# Shaping a minibinder against a type-4 uracil-DNA glycosylase

We begin with a minibinder of 67 residues, its three helices resting against a largely helical surface of a type-4 uracil-DNA glycosylase from Rhodospirillales. Every structure and outcome here is a computed prediction, and none comes from an assay.

The target: MTAEDWTRDELLAALTWQLDAGVDEAIGDIAIDSYQLSQKQSQVAQKASTPPQTVKPGAKAAAPTPPKVAAAKRVLQSFQKTLGEAQNLAGNAKSISELATALASFDGCALKKTAINTVFDPAPSQADLMIVMGAPRADEDREGKTVAGSNRKLLENMLTAIHLKIEEVYLSSCVFWRPPGDKKPTVNDLACCKPFIDRQIELISPKVLVLMGESTLRGLVDPDASLLRQRGKWMEYTPPNGESIPTIATFAPHMLLNTPRQKALAWQDLRAIKTKLS

The starting design: MEELDELLEAMDKYVEEIRSPKNKEEKKEILEDFKDFMKMWVSDDPEERKELEKIKERFPRELERLA

Modelled complex:
């Protein structure tokens, strides 16, 4: 047995404690693991600063129309037209199949220009649970699926842990195209996709909605939300033409693969989801 | 942090739960919760996967002995 194998077996022995009255020396020897392993003070993830800066909207123009104000107004009007187009296309779709066709015809999102595939799941047409995933990554883009690769394997196991099959769950993404370089979607990217996501929610009419990842939470609920503060808390999500749905945010599979410590928190969230579905 | 270290820390909480004053039905629920929790722990690293499978096989039995 190597030192690495000893460490595993010794930790298992410490957890499978034998209770004998007066065995003080054995407790002390087991403390080797607790002396070194009980420290929650090992590295904590560094707090990331948010990227900054909104333009201050309170600029009071005392003078008439600088050229920058006119250009900003034109950009805003162009984006408003894009949002209106997305809203019309999504709102006219009466089935998941029609919505997929409407999304395929929509060219207003810049992410579409660099992605290999649109990510949109055509089935199931009804589900008690709907999950909105974070932005597609390389495997999702290559396969045209909402979740693929190692992220899919972990999501399958997470759902199996609450006695669901992934085929019974409706999966969506906060944007339908992979961002270049796997960058976070912009506010405009999320806003362009939201009408289609809202229509998916209306058409699927799930009992429970799950938002995975911070971009998803910010895109659907609150652009200033923090996943760490909001995960695990029940909220209500009301799509424009549907009823309110119990909604919870949690970690996305890629976050859990990178930071296994978060799996214990995600398990709390999964149990809450299971209870809500019951 | 080591993925295994985080798992073992989470397992300590199950040991604490099973040792607390609880009836048999409550202890059975803790065991089933643990078995479901373990389904989330997977790894693409062959050595970690091997260790995870050993824990999944052995620890529910050890937790039952403590109940």
């Amino acid at each position: 047995m190597t030192a690495e194998d000893w460490t595993r077996d010794e930790l298992l022995a410490a957890l499978t404690w034998q209770l004998d009255a007066g065995v003080d020396e054995a407790i002390g020897d087991i403390a080797i693991d607790s002396y070194q392993l009980s420290q929650k003070q090992s590295q904590v993830a560094q707090k990331a600063s948010t990227p900054p800066q909104t333009v201050k909207p309170g600029a009071k123009a005392a003078a008439p129309t600088p050229p920058k104000v006119a250009a900003a107004k034109r950009v805003l009007q162009s984006f408003q037209k894009t949002l209106g187009e997305a809203q019309n296309l999504a709102g006219n779709a009466k089935s998941i199949s029609e919505l997929a066709t409407a999304l395929a015809s929509f060219d207003g999102c810049a992410l579409k220009k660099t992605a290999i595939n649109t990510v949109f799941d055509p089935a199931p047409s009804q589900a008690d649970l709907m999950i909105v995933m974070g932005a597609p990554r390389a495997d999702e883009d290559r396969e045209g699926k909402t979740v693929a690769g190692s992220n899919r394997k972990l999501l399958e196991n997470m759902l199996t842990a609450i006695h669901l099959k992934i085929e019974e769950v409706y999966l969506s993404s906060c944007v339908f195209w992979r961002p270049p370089g796997d960058k976070k979607p912009t506010v405009n990217d999320l806003a362009c996709c939201k009408p289609f996501i809202d229509r998916q929610i209306e058409l699927i009419s799930p009992k429970v909605l799950v938002l995975m990842g911070e971009s998803t939470l910010r895109g659907l609920v609150d652009p200033d939300a923090s996943l760490l503060r909001q995960r695990g808390k029940w909220m209500e999500y009301t799509p424009p033409n549907g009823e309110s749905i119990p909604t919870i945010a949690t970690f996305a599979p890629h976050m859990l693969l990178n930071t296994p410590r978060q799996k214990a928190l995600a398990w709390q969230d999964l149990r809450a989801i299971k209870t809500k579905l019951s | 942090m080591e993925e295994l270290d985080e798992l073992l820390e989470a397992m300590d909480k199950y040991v604490e739960e099973i040792r607390s004053p609880k009836n048999k039905e409550e202890k059975k629920e803790i065991l089933e919760d643990f078995k479901d929790f373990m389904k989330m722990w997977v790894s693409d690293d062959p050595e970690e996967r091997k260790e995870l499978e050993k824990i999944k096989e052995r620890f529910p039995r050890e937790l039952e002995r403590l109940a």

Target residues are always labelled as such, and all others belong to the binder. Look first at binder helix 2. Met40 nestles among target Met158, Lys263, Trp267 and Leu270, while Phe37 lies against target Ala264 and Trp267. Asp33 hydrogen-bonds to that tryptophan and forms a salt bridge with target Arg271, and Asp36 hydrogen-bonds to target His163.

In the following loop, Trp41 meets target Pro260 and Lys263, and Asp44 hydrogen-bonds to target Ser150. Helix 1 pairs Glu3 with target Lys263, and helices 1 and 3 reach target Leu15 through Met11 and Phe59.

Each variant is made from, and compared with, the best design so far, which we call the parent.

## 1. Two loop positions

With p.Val42Leu/p.Asp44Ser, the modelled interaction gets much weaker. Leucine settles against target Lys153 and Leu154, where valine only grazes the surface. Serine, however, drops the hydrogen bond to target Ser150, and Met40 loses its backbone hydrogen bond to target Lys263. These losses may outweigh the new contacts, though we cannot separate the two mutations.

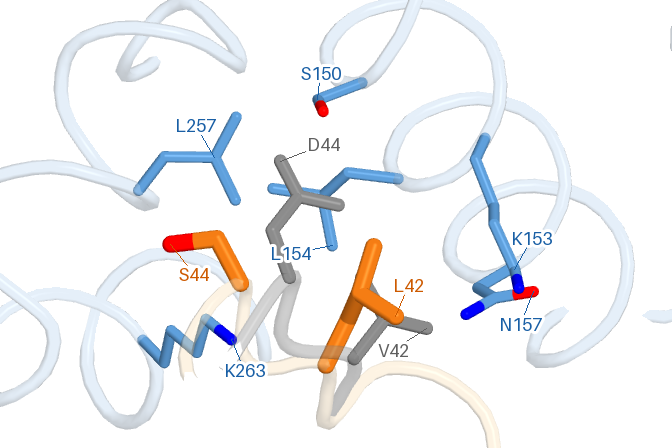
Here are p.Val42Leu/p.Asp44Ser near target Ser150, Lys153 and Leu154, with old side chains gray, new ones orange and target residues blue. These views use one predicted model apiece and draw its polar contacts as dashes; the text goes by what most predictions agree on, which may be fewer bonds.

## 2. Alanine and isoleucine

The pair p.Glu29Ala/p.Val42Ile is predicted to boost binding, and becomes the parent. Position 29 makes no lasting target contact in either form. Ile42 rests against target Lys153 and Leu154, and Lys39 gains a backbone hydrogen bond to target Asn157. The extra nonpolar contact is the likelier explanation, although alanine could also help by favoring the helix.

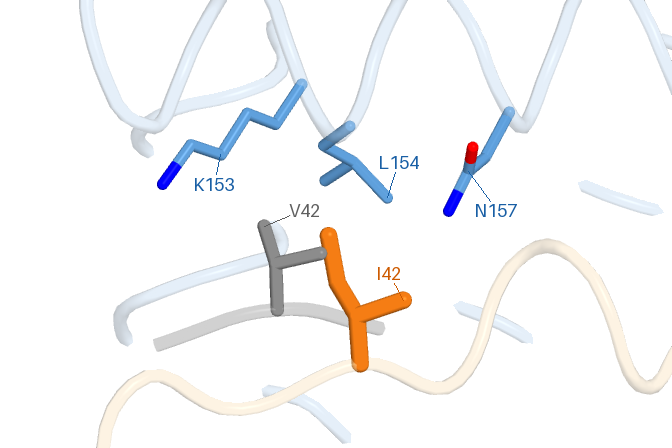
The mutation p.Val42Ile sits beside target Lys153, Leu154 and Asn157.

## 3. Both ends of the chain

Next, p.Met1Val/p.Glu62Arg diminishes predicted binding. Both positions acquire contacts: valine with target Arg8, and arginine with the backbone of target Gln18. But the binder shifts, separating Phe37 from target Ala264 and Met40 from target Ala266. Gains at the edge apparently fail to repay a looser center.

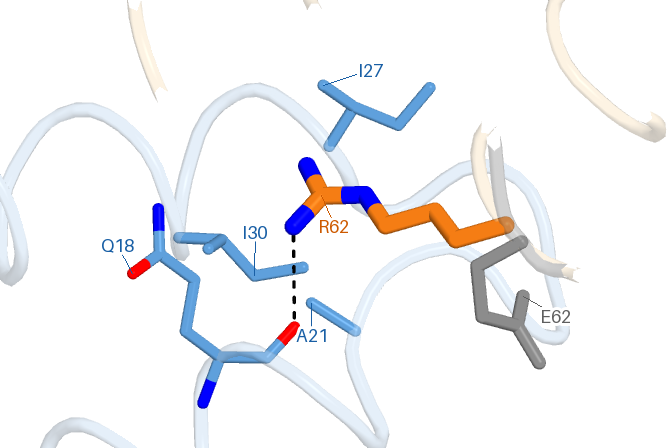
We see p.Glu62Arg near target Gln18 and Ala21, with the old binder superimposed on the new pose.

## 4. Rearranging acidic groups

The modelled interaction weakens under p.Asp5Glu/p.Glu6Gln/p.Ile42Glu. Position 5 remains unengaged, and position 6 stays against target Pro260 and Arg261. Glu42 trades isoleucine's contacts with target Lys153 and Leu154 for a hydrogen bond to target Asn157, which Lys39 releases. This patch seems to prefer a nonpolar partner.

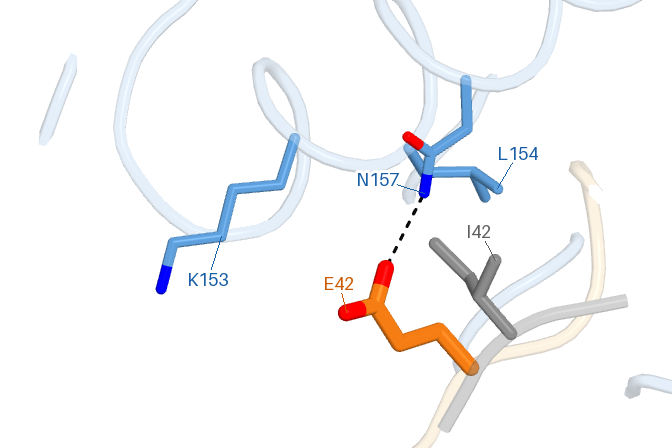
This view shows p.Ile42Glu with target Lys153, Leu154 and Asn157.

## 5. Three hydrophobic replacements

Now p.Arg19Met/p.Asp44Trp/p.Leu66Phe is predicted to diminish binding sharply. The variant cannot be placed reliably, so we have no new contacts to read. Of the three original residues, only Asp44 steadily engages the target. Replacing this small partner of target Ser150 with a bulky ring is a plausible cause, but an unproven one.

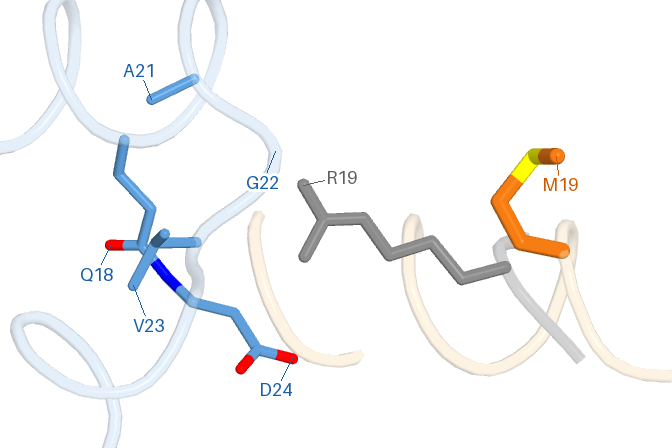
With the variant overlaid on the parent's pose, p.Arg19Met appears near target Gln18, Gly22 and Asp24.

## 6. Along helix 2

For p.Phe37Ala/p.Met40Gln, the modelled interaction is far weaker, and no dependable arrangement emerges. In the parent, both side chains lie against target Trp267. Alanine removes an aromatic ring, and glutamine brings a polar amide to a mostly greasy pocket. Either could undermine the interface.

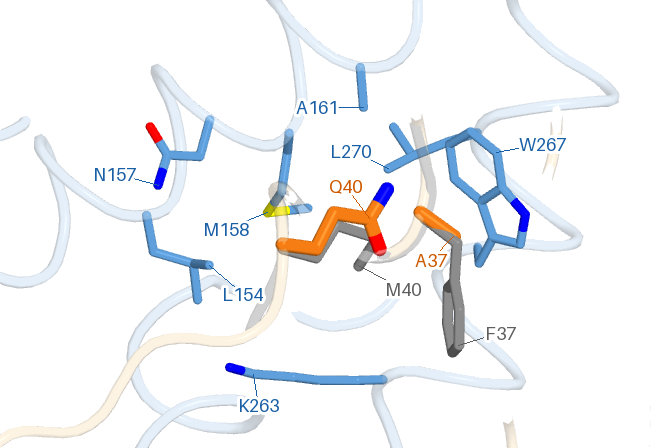
The pair p.Phe37Ala/p.Met40Gln is placed on the parent's pose, among target Met158, Trp267 and Leu270.

## 7. Neighbors on helix 1

With p.Glu9Ile/p.Ala10Glu, the modelled interaction gets stronger, and we carry both mutations forward. Position 9 gives up a glancing contact with target Ile27, Glu10 just brushes target Ala264, and Tyr14 loses its hydrogen bond to target Trp267. These contacts do not explain the gain.

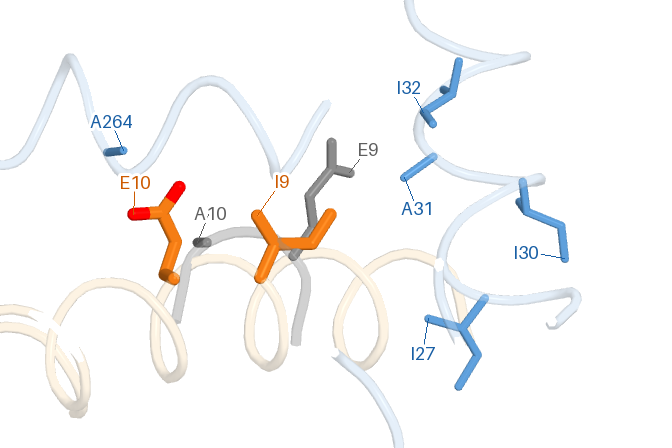
Target Ile27 and Ala264 are drawn with p.Glu9Ile/p.Ala10Glu.

## 8. An amide and a longer acid

Predicted binding hardly changes with p.Glu6Gln/p.Asp12Glu, so the parent stays. Glutamine keeps the contacts with target Pro260 and Arg261, suggesting that position 6 needs no charge. Position 12 leaves target Leu19, and Phe59 leaves target Leu15, at no evident net cost.

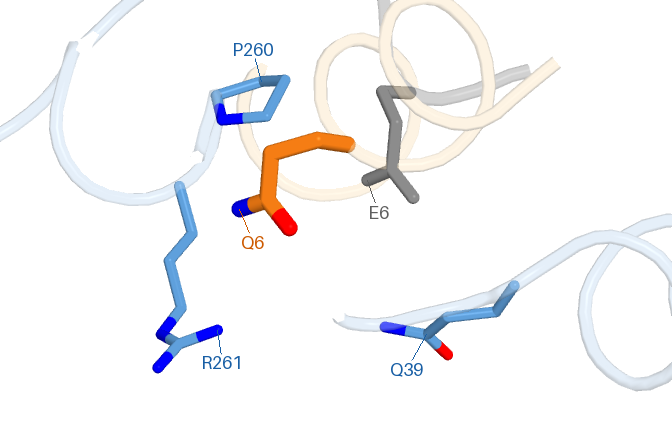
Here p.Glu6Gln lies beside target Pro260 and Arg261.

## 9. Adjacent amides

The combination p.Lys39Asn/p.Met40Gln greatly diminishes predicted binding and leaves the binder's placement uncertain. In the parent, Lys39 lies along target Thr160 and Ala161, beside the pocket holding Met40. Both variants containing Gln40 fare badly, which points toward a need for a hydrophobic residue there, although neither tests it alone.

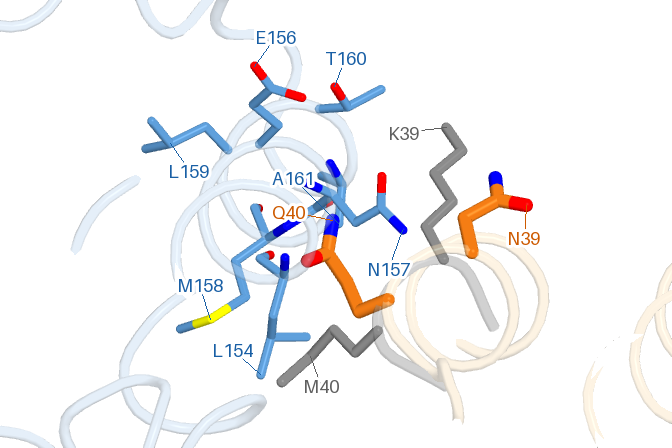
Overlaid on the parent's pose, p.Lys39Asn/p.Met40Gln appears with target Asn157, Met158, Thr160 and Ala161.

## 10. One smaller, one larger

Under p.Asp33Ser/p.Ile42Phe, the modelled interaction gets weaker. Phenylalanine extends the loop's reach to target Ser150 and Leu257, though Met40 and Trp41 lose contacts. Serine gives up both the hydrogen bond to target Trp267 and the salt bridge to target Arg271. Losing that carboxylate probably contributes.

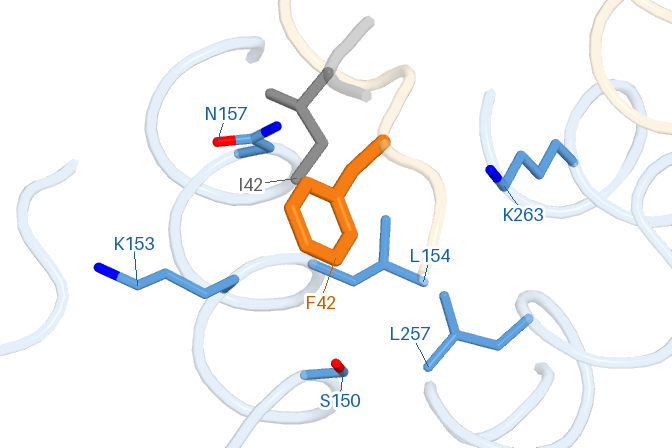
We see p.Ile42Phe among target Ser150, Lys153, Leu154 and Leu257.

## 11. Glutamate and tyrosine

Moving on, p.Asp12Glu/p.Leu66Tyr leaves predicted binding about level and is not kept. Position 12 moves from target Leu19 to target Leu15. Position 66 leaves target Leu12, and its tyrosine hydrogen-bonds to the backbone of target Leu19 and Asp20. Such bonds may do little more than replace bonds to water.

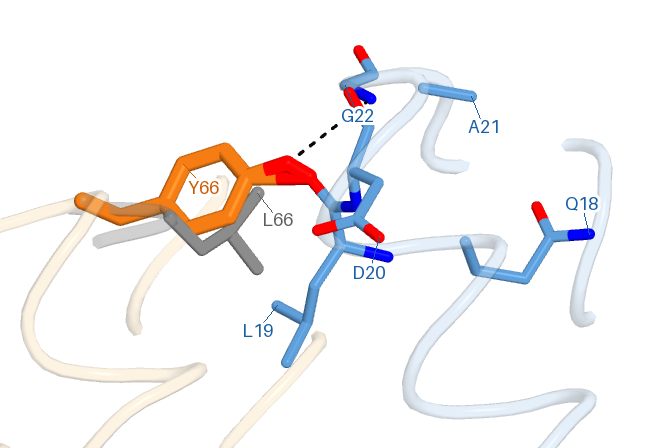
The mutation p.Leu66Tyr is shown with target Leu19 and Asp20, the old binder aligned to the new pose.

## 12. Shorter side chains on helix 3

The modelled interaction holds roughly steady with p.Arg58Val/p.Glu62Asp, and we keep the parent. Valine loses arginine's faint contacts with target Asp5 and Trp6, while position 62 switches from target Arg8 to target Trp6. This edge appears tolerant.

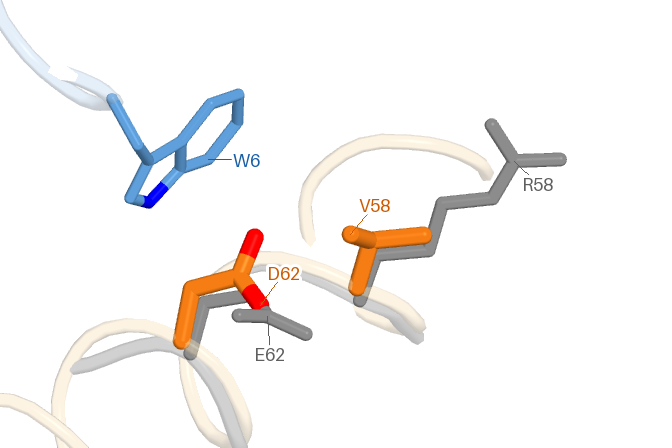
Target Trp6 accompanies p.Arg58Val/p.Glu62Asp, with the old binder overlaid on the new pose.

## 13. Exchanging polar and nonpolar

With p.Leu8Ser/p.Arg58Ile, predicted binding is essentially unchanged, and the parent stands. Both original residues only skim the target, and neither replacement holds a contact. Met11 and Phe59 also slip off target Leu15, so those contacts look dispensable here.

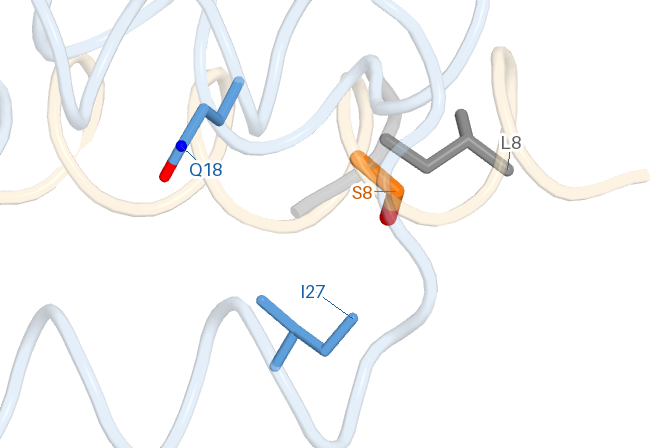
This close-up shows p.Leu8Ser with target Gln18 and Ile27.

## 14. Acids at positions 12 and 66

The pair p.Asp12Glu/p.Leu66Asp is predicted to diminish binding. Position 12 leaves target Leu19, aspartate abandons leucine's contact with target Leu12, and Met40 loses target Ala266. Since Glu12 is tolerated in variants 8 and 11, suspicion falls on the new charge at 66.

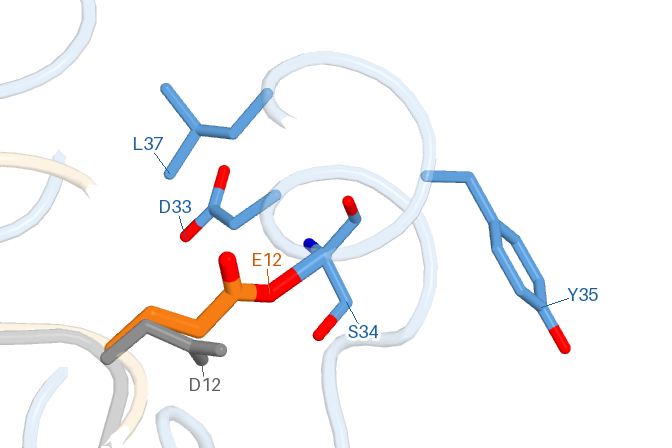
Here p.Asp12Glu appears near target Asp33 and Tyr35, with the old binder fitted onto the new pose.

## 15. A charge and a ring

The modelled interaction becomes much weaker with p.Glu10Arg/p.Phe37Leu. Arginine makes fuller contact with target Ala264 than glutamate does. Leucine keeps target Trp267 but loses phenylalanine's reach to target Lys263 and Ala264. Trp41 also leaves target Pro260, and Glu62 approaches the like-charged target Asp20. Together with variant 6, this suggests that the ring matters, though the charge reversal may contribute.

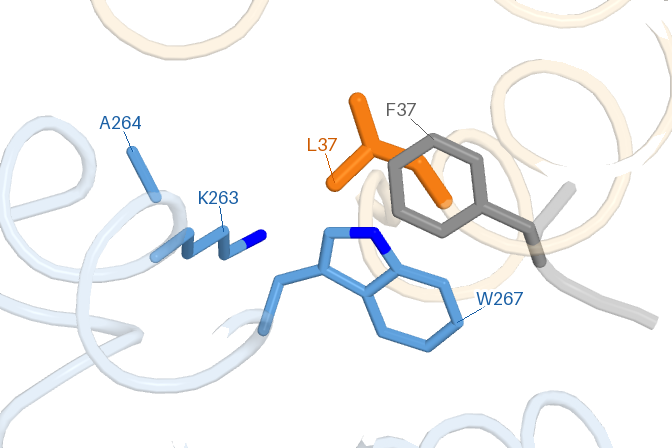
Target Lys263, Ala264 and Trp267 are shown around p.Phe37Leu.

## 16. Threonine and tryptophan

For p.Glu2Thr/p.Ile42Trp, predicted binding stays about the same, and neither mutation is retained. Position 2 remains against target Pro260. Tryptophan covers more surface than isoleucine and makes a backbone hydrogen bond to target Lys263, while Met40 loses its own. There seems to be room for bulk here, with gains offset nearby.

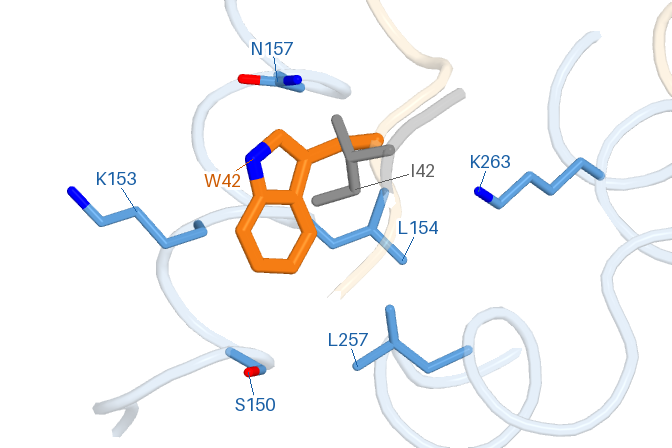
We see p.Ile42Trp with target Lys153, Leu154, Leu257 and Lys263.

## 17. Across helices 1 and 2

The combination p.Asp5Arg/p.Glu6Gln/p.Met38Ser is predicted to boost binding, and becomes the parent. Where Asp5 has no lasting partner, arginine hydrogen-bonds to the backbone of target Trp6 and leans on target Leu11. Position 6 keeps its contacts, and position 38 stays off the interface. Arginine's long reach is the most visible explanation, but no variant isolates it.

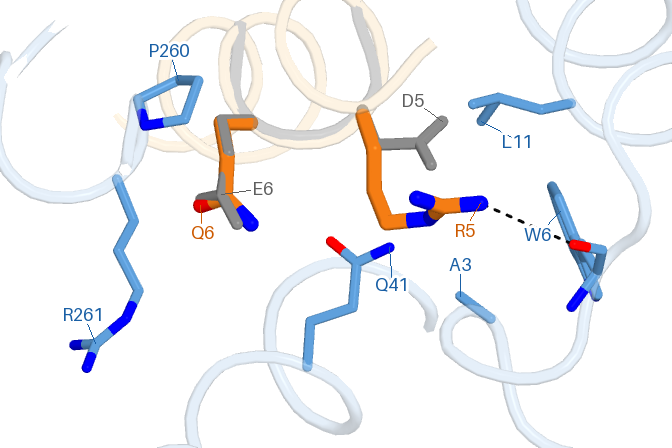
The mutations p.Asp5Arg/p.Glu6Gln appear with target Trp6, Leu11, Pro260 and Arg261, the old binder superimposed on the new pose.

## What this target wants

Variant 17 is the overall best, carrying p.Asp5Arg/p.Glu6Gln/p.Glu9Ile/p.Ala10Glu/p.Glu29Ala/p.Met38Ser/p.Val42Ile. Its interface is predicted with confidence, and its modelled interaction is far stronger than the starting design's.

The final design: MEELRQLLIEMDKYVEEIRSPKNKEEKKAILEDFKDFSKMWISDDPEERKELEKIKERFPRELERLA

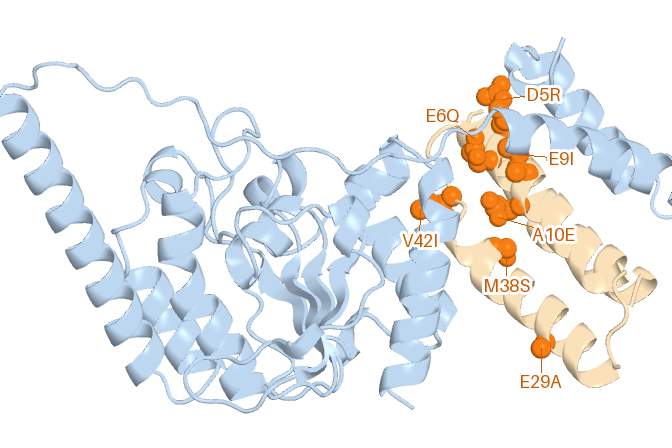
The final complex shows the target in pale blue and the binder in pale orange, with side chains changed from the start as orange spheres.

Because the mutations come in groups, our lessons are inferences. The predictions favor a hydrophobic center around target Trp267, with an aromatic ring at binder position 37 and methionine at 40, flanked by Trp41 against target Pro260. Around it, they favor keeping the acidic partners: Asp33 for target Trp267 and Arg271, and Asp44 for target Ser150. Glu3 and Asp36 also retain polar contacts, though, like Trp41, they are never mutated.

At position 42, the favored designs set a moderately sized nonpolar residue, isoleucine, against target Lys153 and Leu154. At position 5, arginine offers a link to the target's N-terminal region.

The predictions discourage a polar residue at 40, a smaller one at 37, an acid at 42 or 66, and the loss of Asp33 or Asp44. They favor adding contacts at the edges only while that center stays in place.